Designing a minibinder against NAD(P)H-dependent oxidoreductase subunit E

The starting design is a helical minibinder of 77 residues, set against NAD(P)H-dependent oxidoreductase subunit E, possibly just one domain of it.

Target: MTPERERRGAQLVAKYPNAQSALIPFLQACQEEDGYVSGDAIRDAAELTGITPAEVESIASFYSLLFKEPVGKHVIQVCRTLSCMLRGADELRDHARMRLGLANGETSADGRFTYEEVECLAACDRAPCLQHNLEFHYDVTPEDFDRQLERWRAEEPAVTMPAE

Starting design: SEKAMLARKSGAFLERLKRQYRVSQRNLDRYIGEGFDQFAKDVPKDASEAEAVDLFLFFVFRAFLKDYLAELARRNQ

Modelled complex:
């Protein structure tokens, strides 16, 4: 654990009567530092909170705002559940792939966009749907997507992803 | 109530939990209750709404995870 992360972790733990309650804030801080929640962040969080690494991993994997791989500033998630596909989610998926130039799980070269196809948006009755970061969008047409994409592209670029 | 308000603001998370793990509404209500009880003990007085929601959901998910891991252990025996 770096000295800065250790200091930040101690500050977070001090806010709560129990160290376990600092888990999510600590993981969010690690994500701010690293651009994602790394394996080191999982181990550091487990040490800080006393929660087992396996449980920390399960929690981090379920939180849609905690990313286990480097992600862009704009995370776009399109539903691919069968019930969504019956309402035209395949058309939205194909359109999004084309407009972003990204396949499922990819991040754009400039680091601005990460595209994912997910089975759990909990909004299939409002399909076609997508999630942009924390924000749900319902009944999304290709035209709606294009309008939003223009807005997002006008924003400042995210942290550049390292080449591997 | 505060519990009900937190549950409403947490709808997407809770629905995803139900769908992904096939959690019954009865069990979800129990996890919400248990999670809120722990949340109320630990929430800082000056917590923002976002901090409060995150802490609430942390305890709800932990209540679920305890049952889920116990069930997996039984099935693998």
């Amino acid at each position: 654990m770096t000295p800065e992360r250790e200091r930040r972790g101690a500050q977070l733990v001090a806010k709560y009567p129990n160290a376990q309650s600092a888990l999510i804030p600590f993981l969010q801080a690690c994500q701010e530092e690293d651009g994602y929640v790394s394996g080191d962040a999982i181990r550091d969080a487990a040490e800080l909170t006393g929660i087992t690494p396996a449980e920390v991993e399960s929690i981090a994997s379920f939180y849609s705002l905690l990313f286990k791989e480097p992600v862009g500033k704009h995370v776009i998630q399109v539903c691919r559940t069968l019930s969504c596909m019956l309402r035209g989610a395949d058309e939205l998926r194909d359109h999004a792939r084309m407009r972003l130039g990204l396949a499922n799980g990819e991040t754009s070269a400039d680091g601005r966009f990460t595209y994912e196809e997910v089975e759990c948006l909990a909004a299939c009755d409002r399909a076609p749907c997508l999630q942009h970061n924390l924000e749900f969008h319902y009944d999304v047409t290709p035209e709606d997507f294009d309008r939003q994409l223009e807005r997002w592209r006008a924003e400042e670029p995210a942290v550049t992803m390292p080449a591997e | 109530s505060e519990k009900a308000m937190l549950a409403r603001k947490s709808g997407a998370f809770l629905e995803r939990l139900k769908r992904q793990y096939r959690v019954s509404q009865r069990n979800l209500d129990r996890y919400i209750g248990e999670g809120f009880d722990q949340f109320a003990k630990d929430v800082p007085k000056d917590a923002s709404e976002a901090e409060a929601v995150d802490l609430f959901l942390f305890f709800v998910f932990r209540a679920f995870l305890k049952d889920y891991l116990a069930e997996l252990a039984r099935r693998n025996q």

Binder helix 1 gathers F13, R16, L17, Q20 and Y21 around target F62. Helix 3 lays F58 against target Q20, L23, I24, I51 and I59, and F61 against target S58, I59 and F62. Binder E51 and R62 form salt bridges with target K15 and E55 respectively, while D42 on helix 2 hydrogen-bonds to target N18 and S21.

All structures here are predictions, and every binding outcome is computed from them rather than measured. Each step mutates the working design, the best binder so far, and is compared with it.

Problem: What does Q20R/F59Y, on binder helices 1 and 3, do?

Solution: Computed binding goes up, and the pair becomes part of the working design. F59 rested on target Q20, whereas Y59 packs on target S21 and hydrogen-bonds to it, backbone included. A hydroxyl plausibly suits this polar spot. R20 only grazes target F62, and this step cannot divide the credit between the mutations.

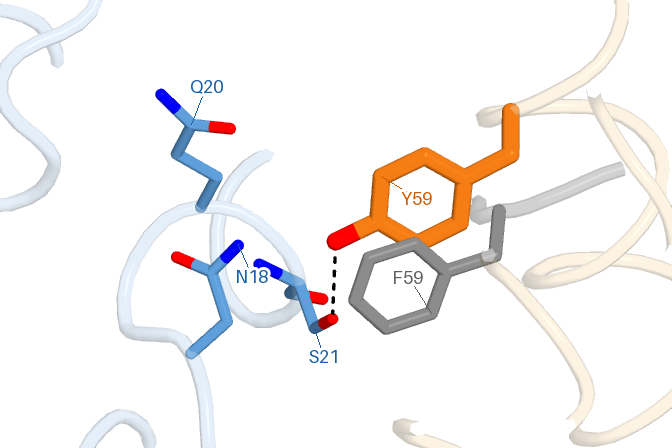
F59Y near target N18, Q20 and S21, with the old side chain gray, the new one orange and target residues blue. The close-ups each come from a single predicted structure, whose polar contacts are dashed; the description keeps to bonds found in a majority of the models.

Problem: How does F58D, in helix 3, fare?

Solution: It ranks far lower and is discarded. The phenylalanine lay against target Q20, L23 and I24, but aspartate reaches only I24, and the salt bridge from binder R62 to target E55 disappears. A short, charged side chain probably leaves this largely hydrophobic patch poorly covered.

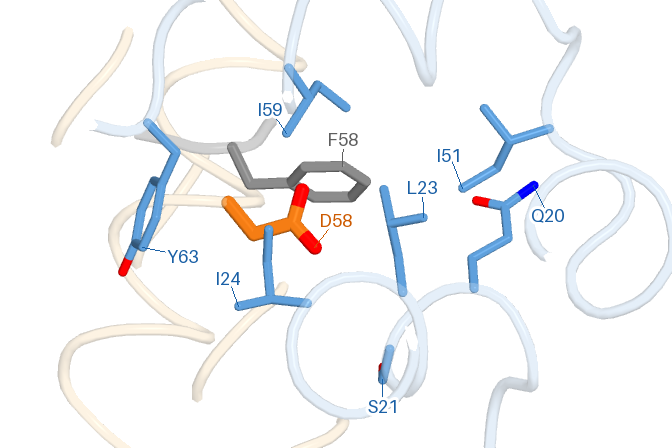
F58D among target Q20, L23, I24, I51 and I59.

Problem: What follows from F13Y/D42R, on helices 1 and 2?

Solution: Predicted affinity is much lower, so neither is kept. Y13 stays on target F62 but trades packing on Y63 for a hydrogen bond to S64. R42 lies against target P17 and N18, without the aspartate's hydrogen bond to S21. Either the shifted ring or the reversed charge could be responsible.

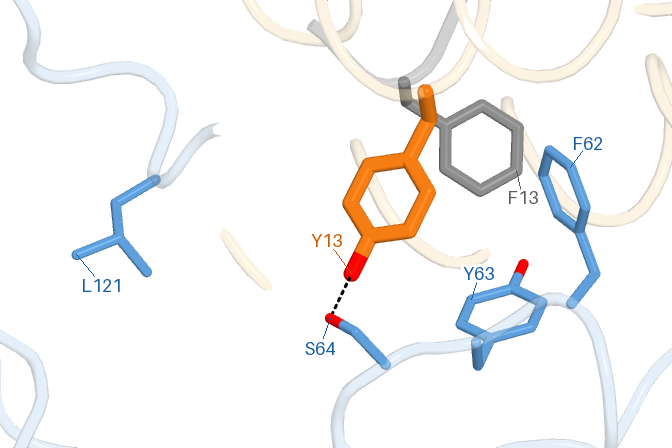
F13Y beside target F62, Y63 and S64.

Problem: What happens with R16F in helix 1?

Solution: Computed binding is about the same, and R16 stays. The arginine packed on target F62 and hydrogen-bonded to its backbone, while phenylalanine leans on target E119. Binder F13 and L17 also lose their hold on F62. New contacts from binder F58 and R62 to target I59 may compensate.

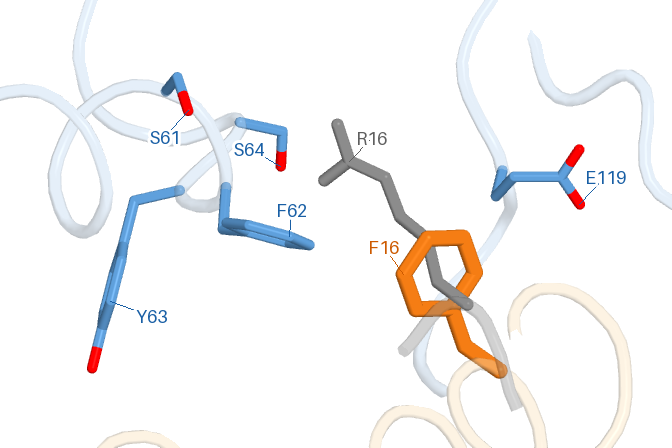
R16F near target F62, Y63 and E119.

Problem: What is the effect of K66P in helix 3?

Solution: It is predicted to impair binding and is dropped. Neither side chain touches the target steadily, but neighboring binder L65 loses its packing on target S58 and I59. Proline lacks the backbone hydrogen that a helix needs, so local distortion is a likely cause.

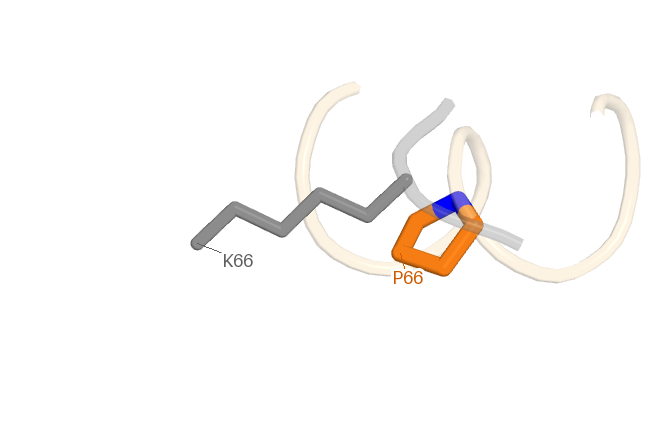
K66P, with no target residue close enough to be drawn.

Problem: How does L17Y/R19Q, both in helix 1, compare?

Solution: The variant ranks lower and is set aside. Y17 packs on target F62 as leucine did, and position 19 goes from brushing target E119 to resting on C120. However, binder F13 and R16 no longer pack on F62. The larger tyrosine may crowd that cluster, though R19Q could contribute too.

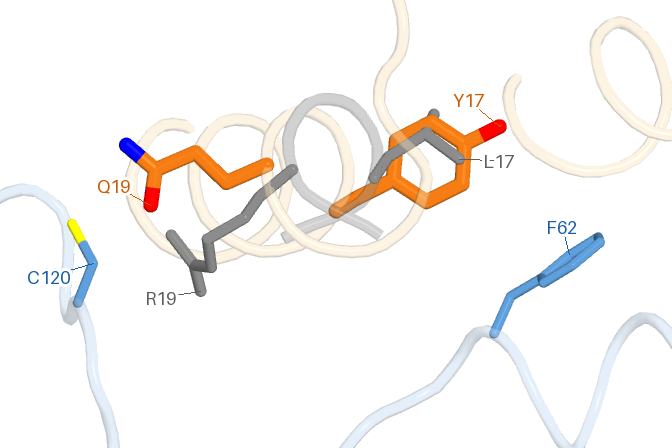
L17Y/R19Q near target F62 and C120, with the old binder laid onto the new pose.

Problem: What does R20Q, restoring the binder's original glutamine, do?

Solution: Computed binding goes down, so R20 remains. This isolates the arginine as helpful when Y59 is present. Local contacts do not explain it, since glutamine packs more closely on target F62. Farther away, binder L65 leaves target S58 and I59, which hints at a shift in how the binder sits.

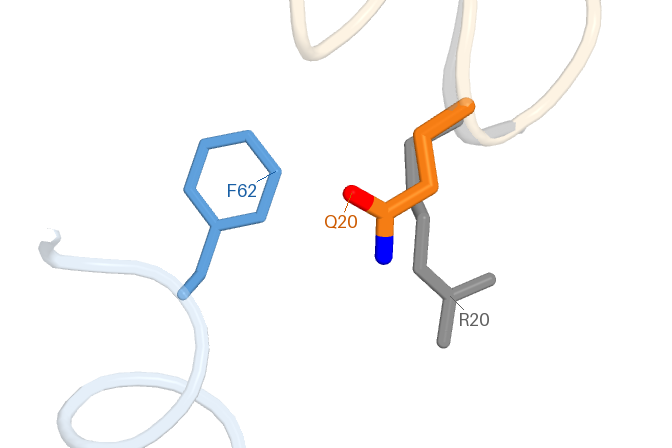
R20Q beside target F62, with the old binder laid onto the new pose.

Problem: What comes of R16L/D42E, on helices 1 and 2?

Solution: The ranking barely moves, and the working design stands. L16 gives up the hydrogen bond to the backbone of target F62 but packs on F62 and E119. E42 keeps the hydrogen bond to target S21, adds one to the N18 backbone, and packs on P17 and N18. A longer acid seems acceptable, although the two effects could offset each other.

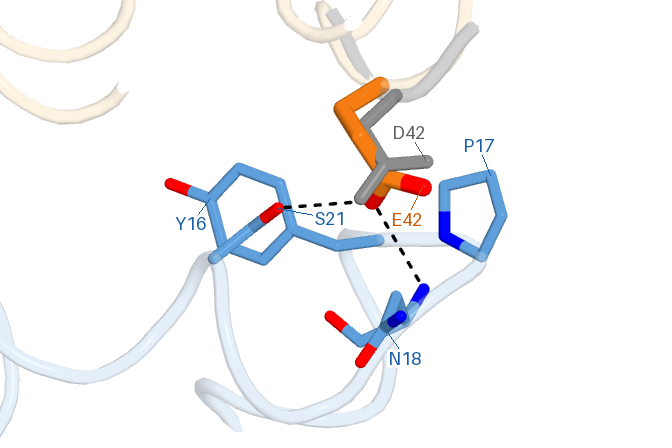
D42E beside target P17, N18 and S21.

Problem: What about A12K/F13K in helix 1?

Solution: Predicted affinity is lower, and the pair is rejected. Position 12 stays at the fringe, near target A122. K13 hardly reaches target F62, where phenylalanine packed on both F62 and Y63, and binder R16 and Y21 lose their packing on F62. Replacing a ring with a flexible, charged chain probably loosens the cluster, but A12K is not tested alone.

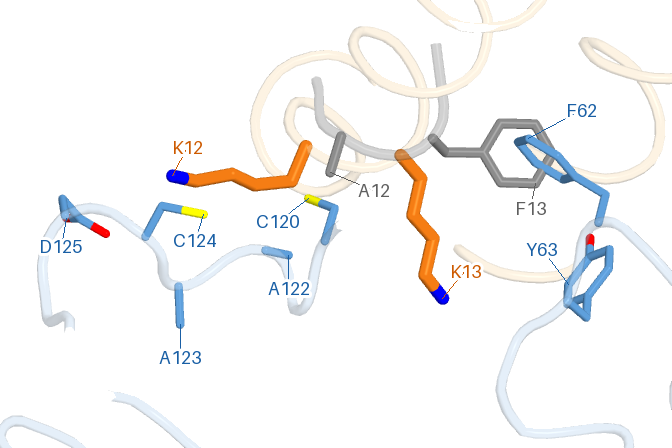
A12K/F13K near target F62, Y63 and A122.

Problem: How does F13V/P44F, in helix 1 and a binder loop, turn out?

Solution: It ranks far lower and is not retained. The prediction cannot place this variant with confidence, so its contacts are unknown. Previously F13 lay on target F62 and Y63, and P44 on target Y16. Valine may be too small, or losing the rigid proline may reshape the loop.

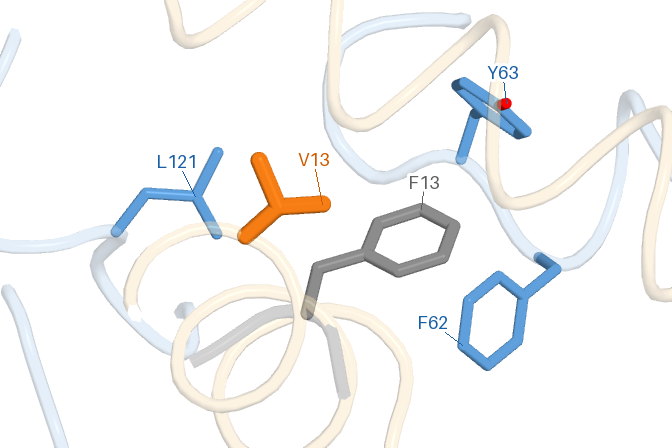
F13V near target F62, Y63 and L121, with the variant laid onto the earlier design's pose.

Problem: What does R62Y in helix 3 do?

Solution: It is predicted to improve binding and joins the working design. Arginine hydrogen-bonded to target Q20 and formed a salt bridge with E55. Tyrosine gives up both, but still packs on target I51 and E55 and hydrogen-bonds to E55. Its ring may cover the isoleucine better while its hydroxyl satisfies the acid.

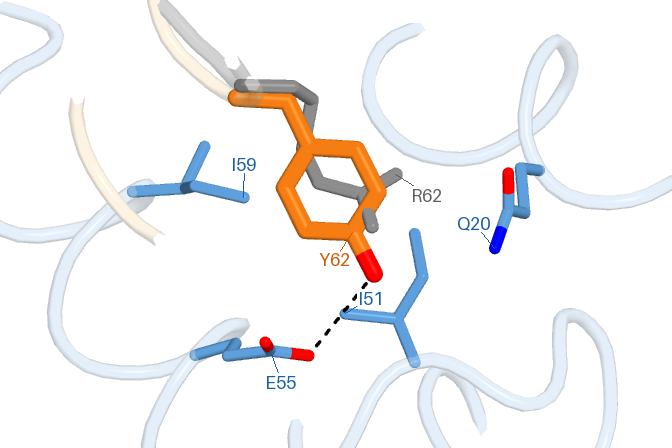
R62Y among target Q20, I51, E55 and I59.

Problem: What is the result of R16K in helix 1?

Solution: Predicted affinity holds roughly level, and the mutation is not adopted. Lysine packs on target F62 and hydrogen-bonds to its backbone just as arginine does, as might be expected of another long, positive side chain.

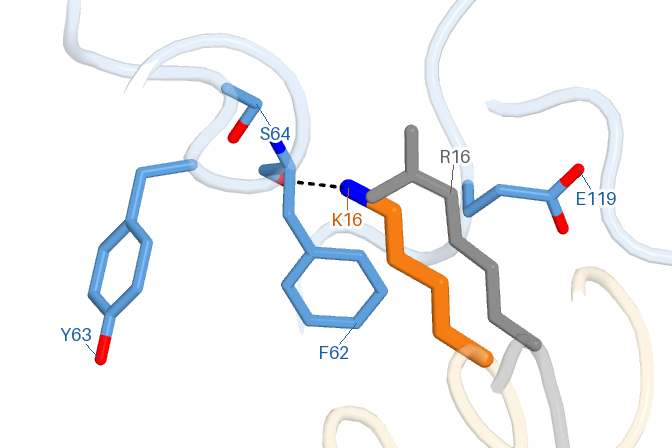
R16K near target F62, Y63, S64 and E119.

Problem: How does D54Q/L57Q, both in helix 3, fare?

Solution: Computed binding goes up, and both are carried forward. D54 has no steady contact in the working design, whereas Q54 packs on target I24 and hydrogen-bonds to Q28. A longer, neutral amide plausibly suits this mixed surface. Position 57 only skims target Y63 either way, so the contacts point to Q54, but no variant separates the two.

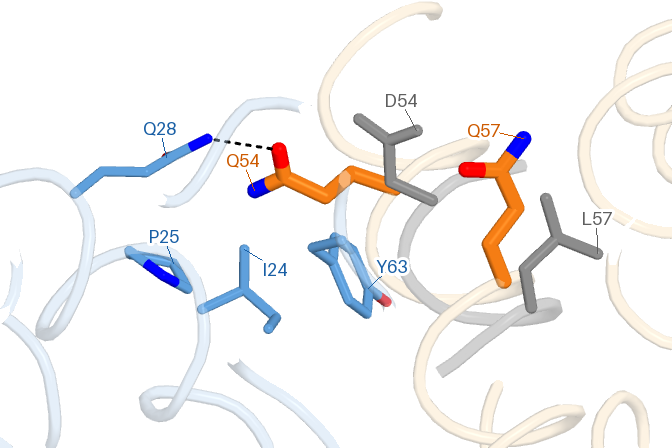
D54Q/L57Q near target I24, P25, Q28 and Y63.

Problem: What happens with E51K in helix 3?

Solution: The design ranks about the same, and E51 is retained. The salt bridge to target K15 goes, lysine finds no steady partner, and binder L55 slips off target Y16. The bridge apparently adds little, perhaps because water competes for its charges.

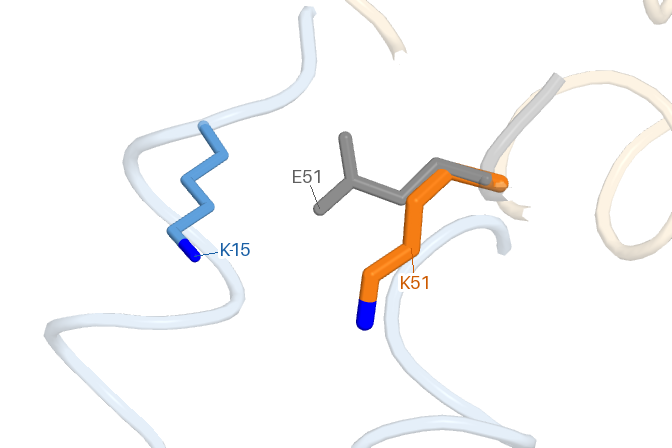
E51K near target K15.

Problem: What follows from R16S in helix 1?

Solution: Computed binding is essentially unchanged, so the working design keeps arginine. Serine still touches target F62 but makes no hydrogen bond to its backbone. Together with the phenylalanine and leucine variants, this suggests that the bond is dispensable.

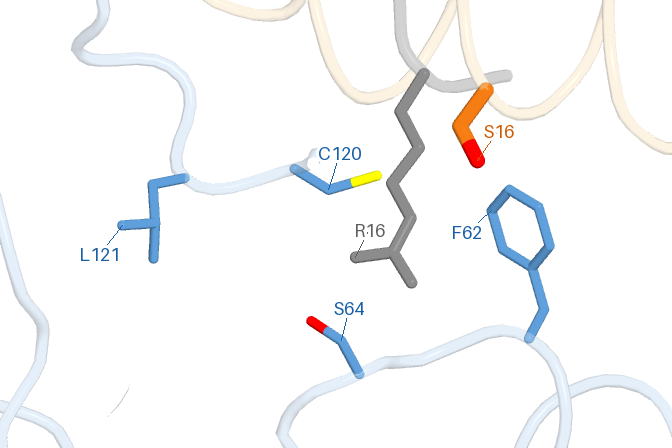
R16S near target F62, S64, C120 and L121.

Problem: What does A12Y/Q38M, on helices 1 and 2, do?

Solution: Predicted affinity stays about where it was, and neither is taken up. Y12 packs on target E119, C120 and A122, where alanine only grazed A122. Position 38 remains marginal, brushing target Q20 instead of N18. Binder D42 gains contacts with target N18 and S21, but Y59 loses its hydrogen bond to the S21 backbone, so gains and losses may cancel.

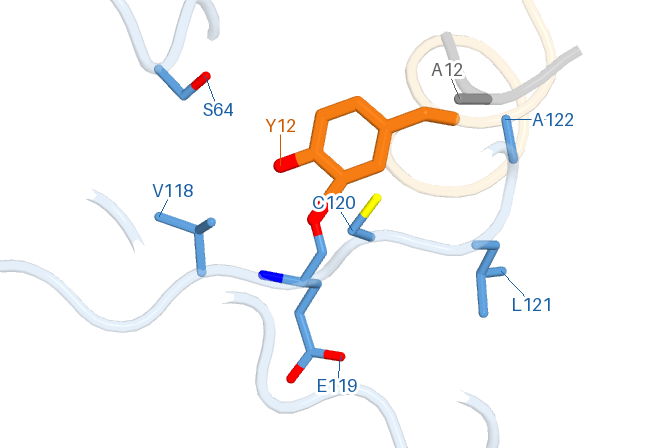
A12Y against target E119, C120 and A122.

Problem: What is the effect of K41L in helix 2?

Solution: The ranking shows no real change, and K41 stays. Both side chains merely brush target P17, probably too lightly for their chemistry to matter. Neighboring binder D42 gains contacts with target N18 and S21 without a computed benefit.

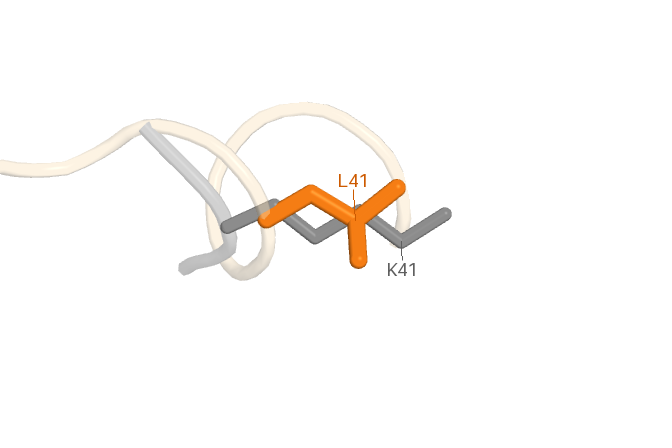
K41L, with no target residue close enough to be drawn.

The best design overall carries Q20R/D54Q/L57Q/F59Y/R62Y. It ranks far higher than the start, and its interface is predicted with confidence.

Final design: SEKAMLARKSGAFLERLKRRYRVSQRNLDRYIGEGFDQFAKDVPKDASEAEAVQLFQFYVFYAFLKDYLAELARRNQ

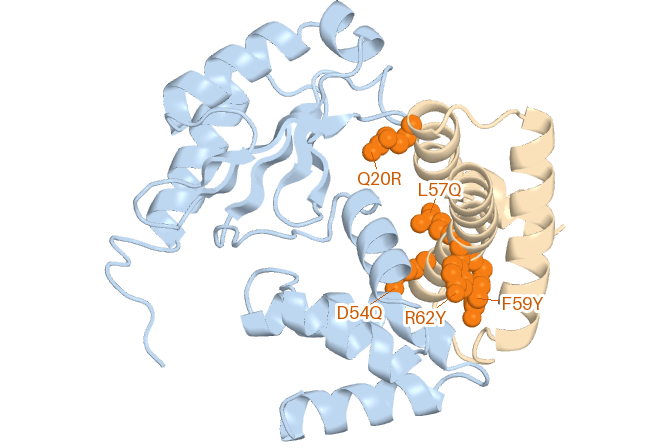
The whole final complex, with the target pale blue, the binder pale orange and the side chains that differ from the start as orange spheres.

The predictions favor a binder that covers two hydrophobic areas of this target. Binder F58 lies on the patch around target L23, I24 and I51, where a large nonpolar side chain appears important. Binder F13, R20, Y21 and F61 surround target F62. Every variant replacing F13 ranks lower, though each carries a second mutation, and arginine outranks glutamine at position 20.

Around these areas, the predictions favor side chains that both pack and hydrogen-bond: binder Y62 at target I51 and E55, and, with less certain individual credit, Y59 at target S21 and Q54 at target I24 and Q28. An acid at binder position 42 keeps a hydrogen bond to target S21. Binder position 16 accepts varied side chains, and swaps at 41 and 51 make little computed difference.

The predictions argue against aspartate at binder position 58, proline in helix 3 beside L65, and probably replacing F13 or enlarging L17. Extra contacts at the rim do not by themselves raise predicted affinity.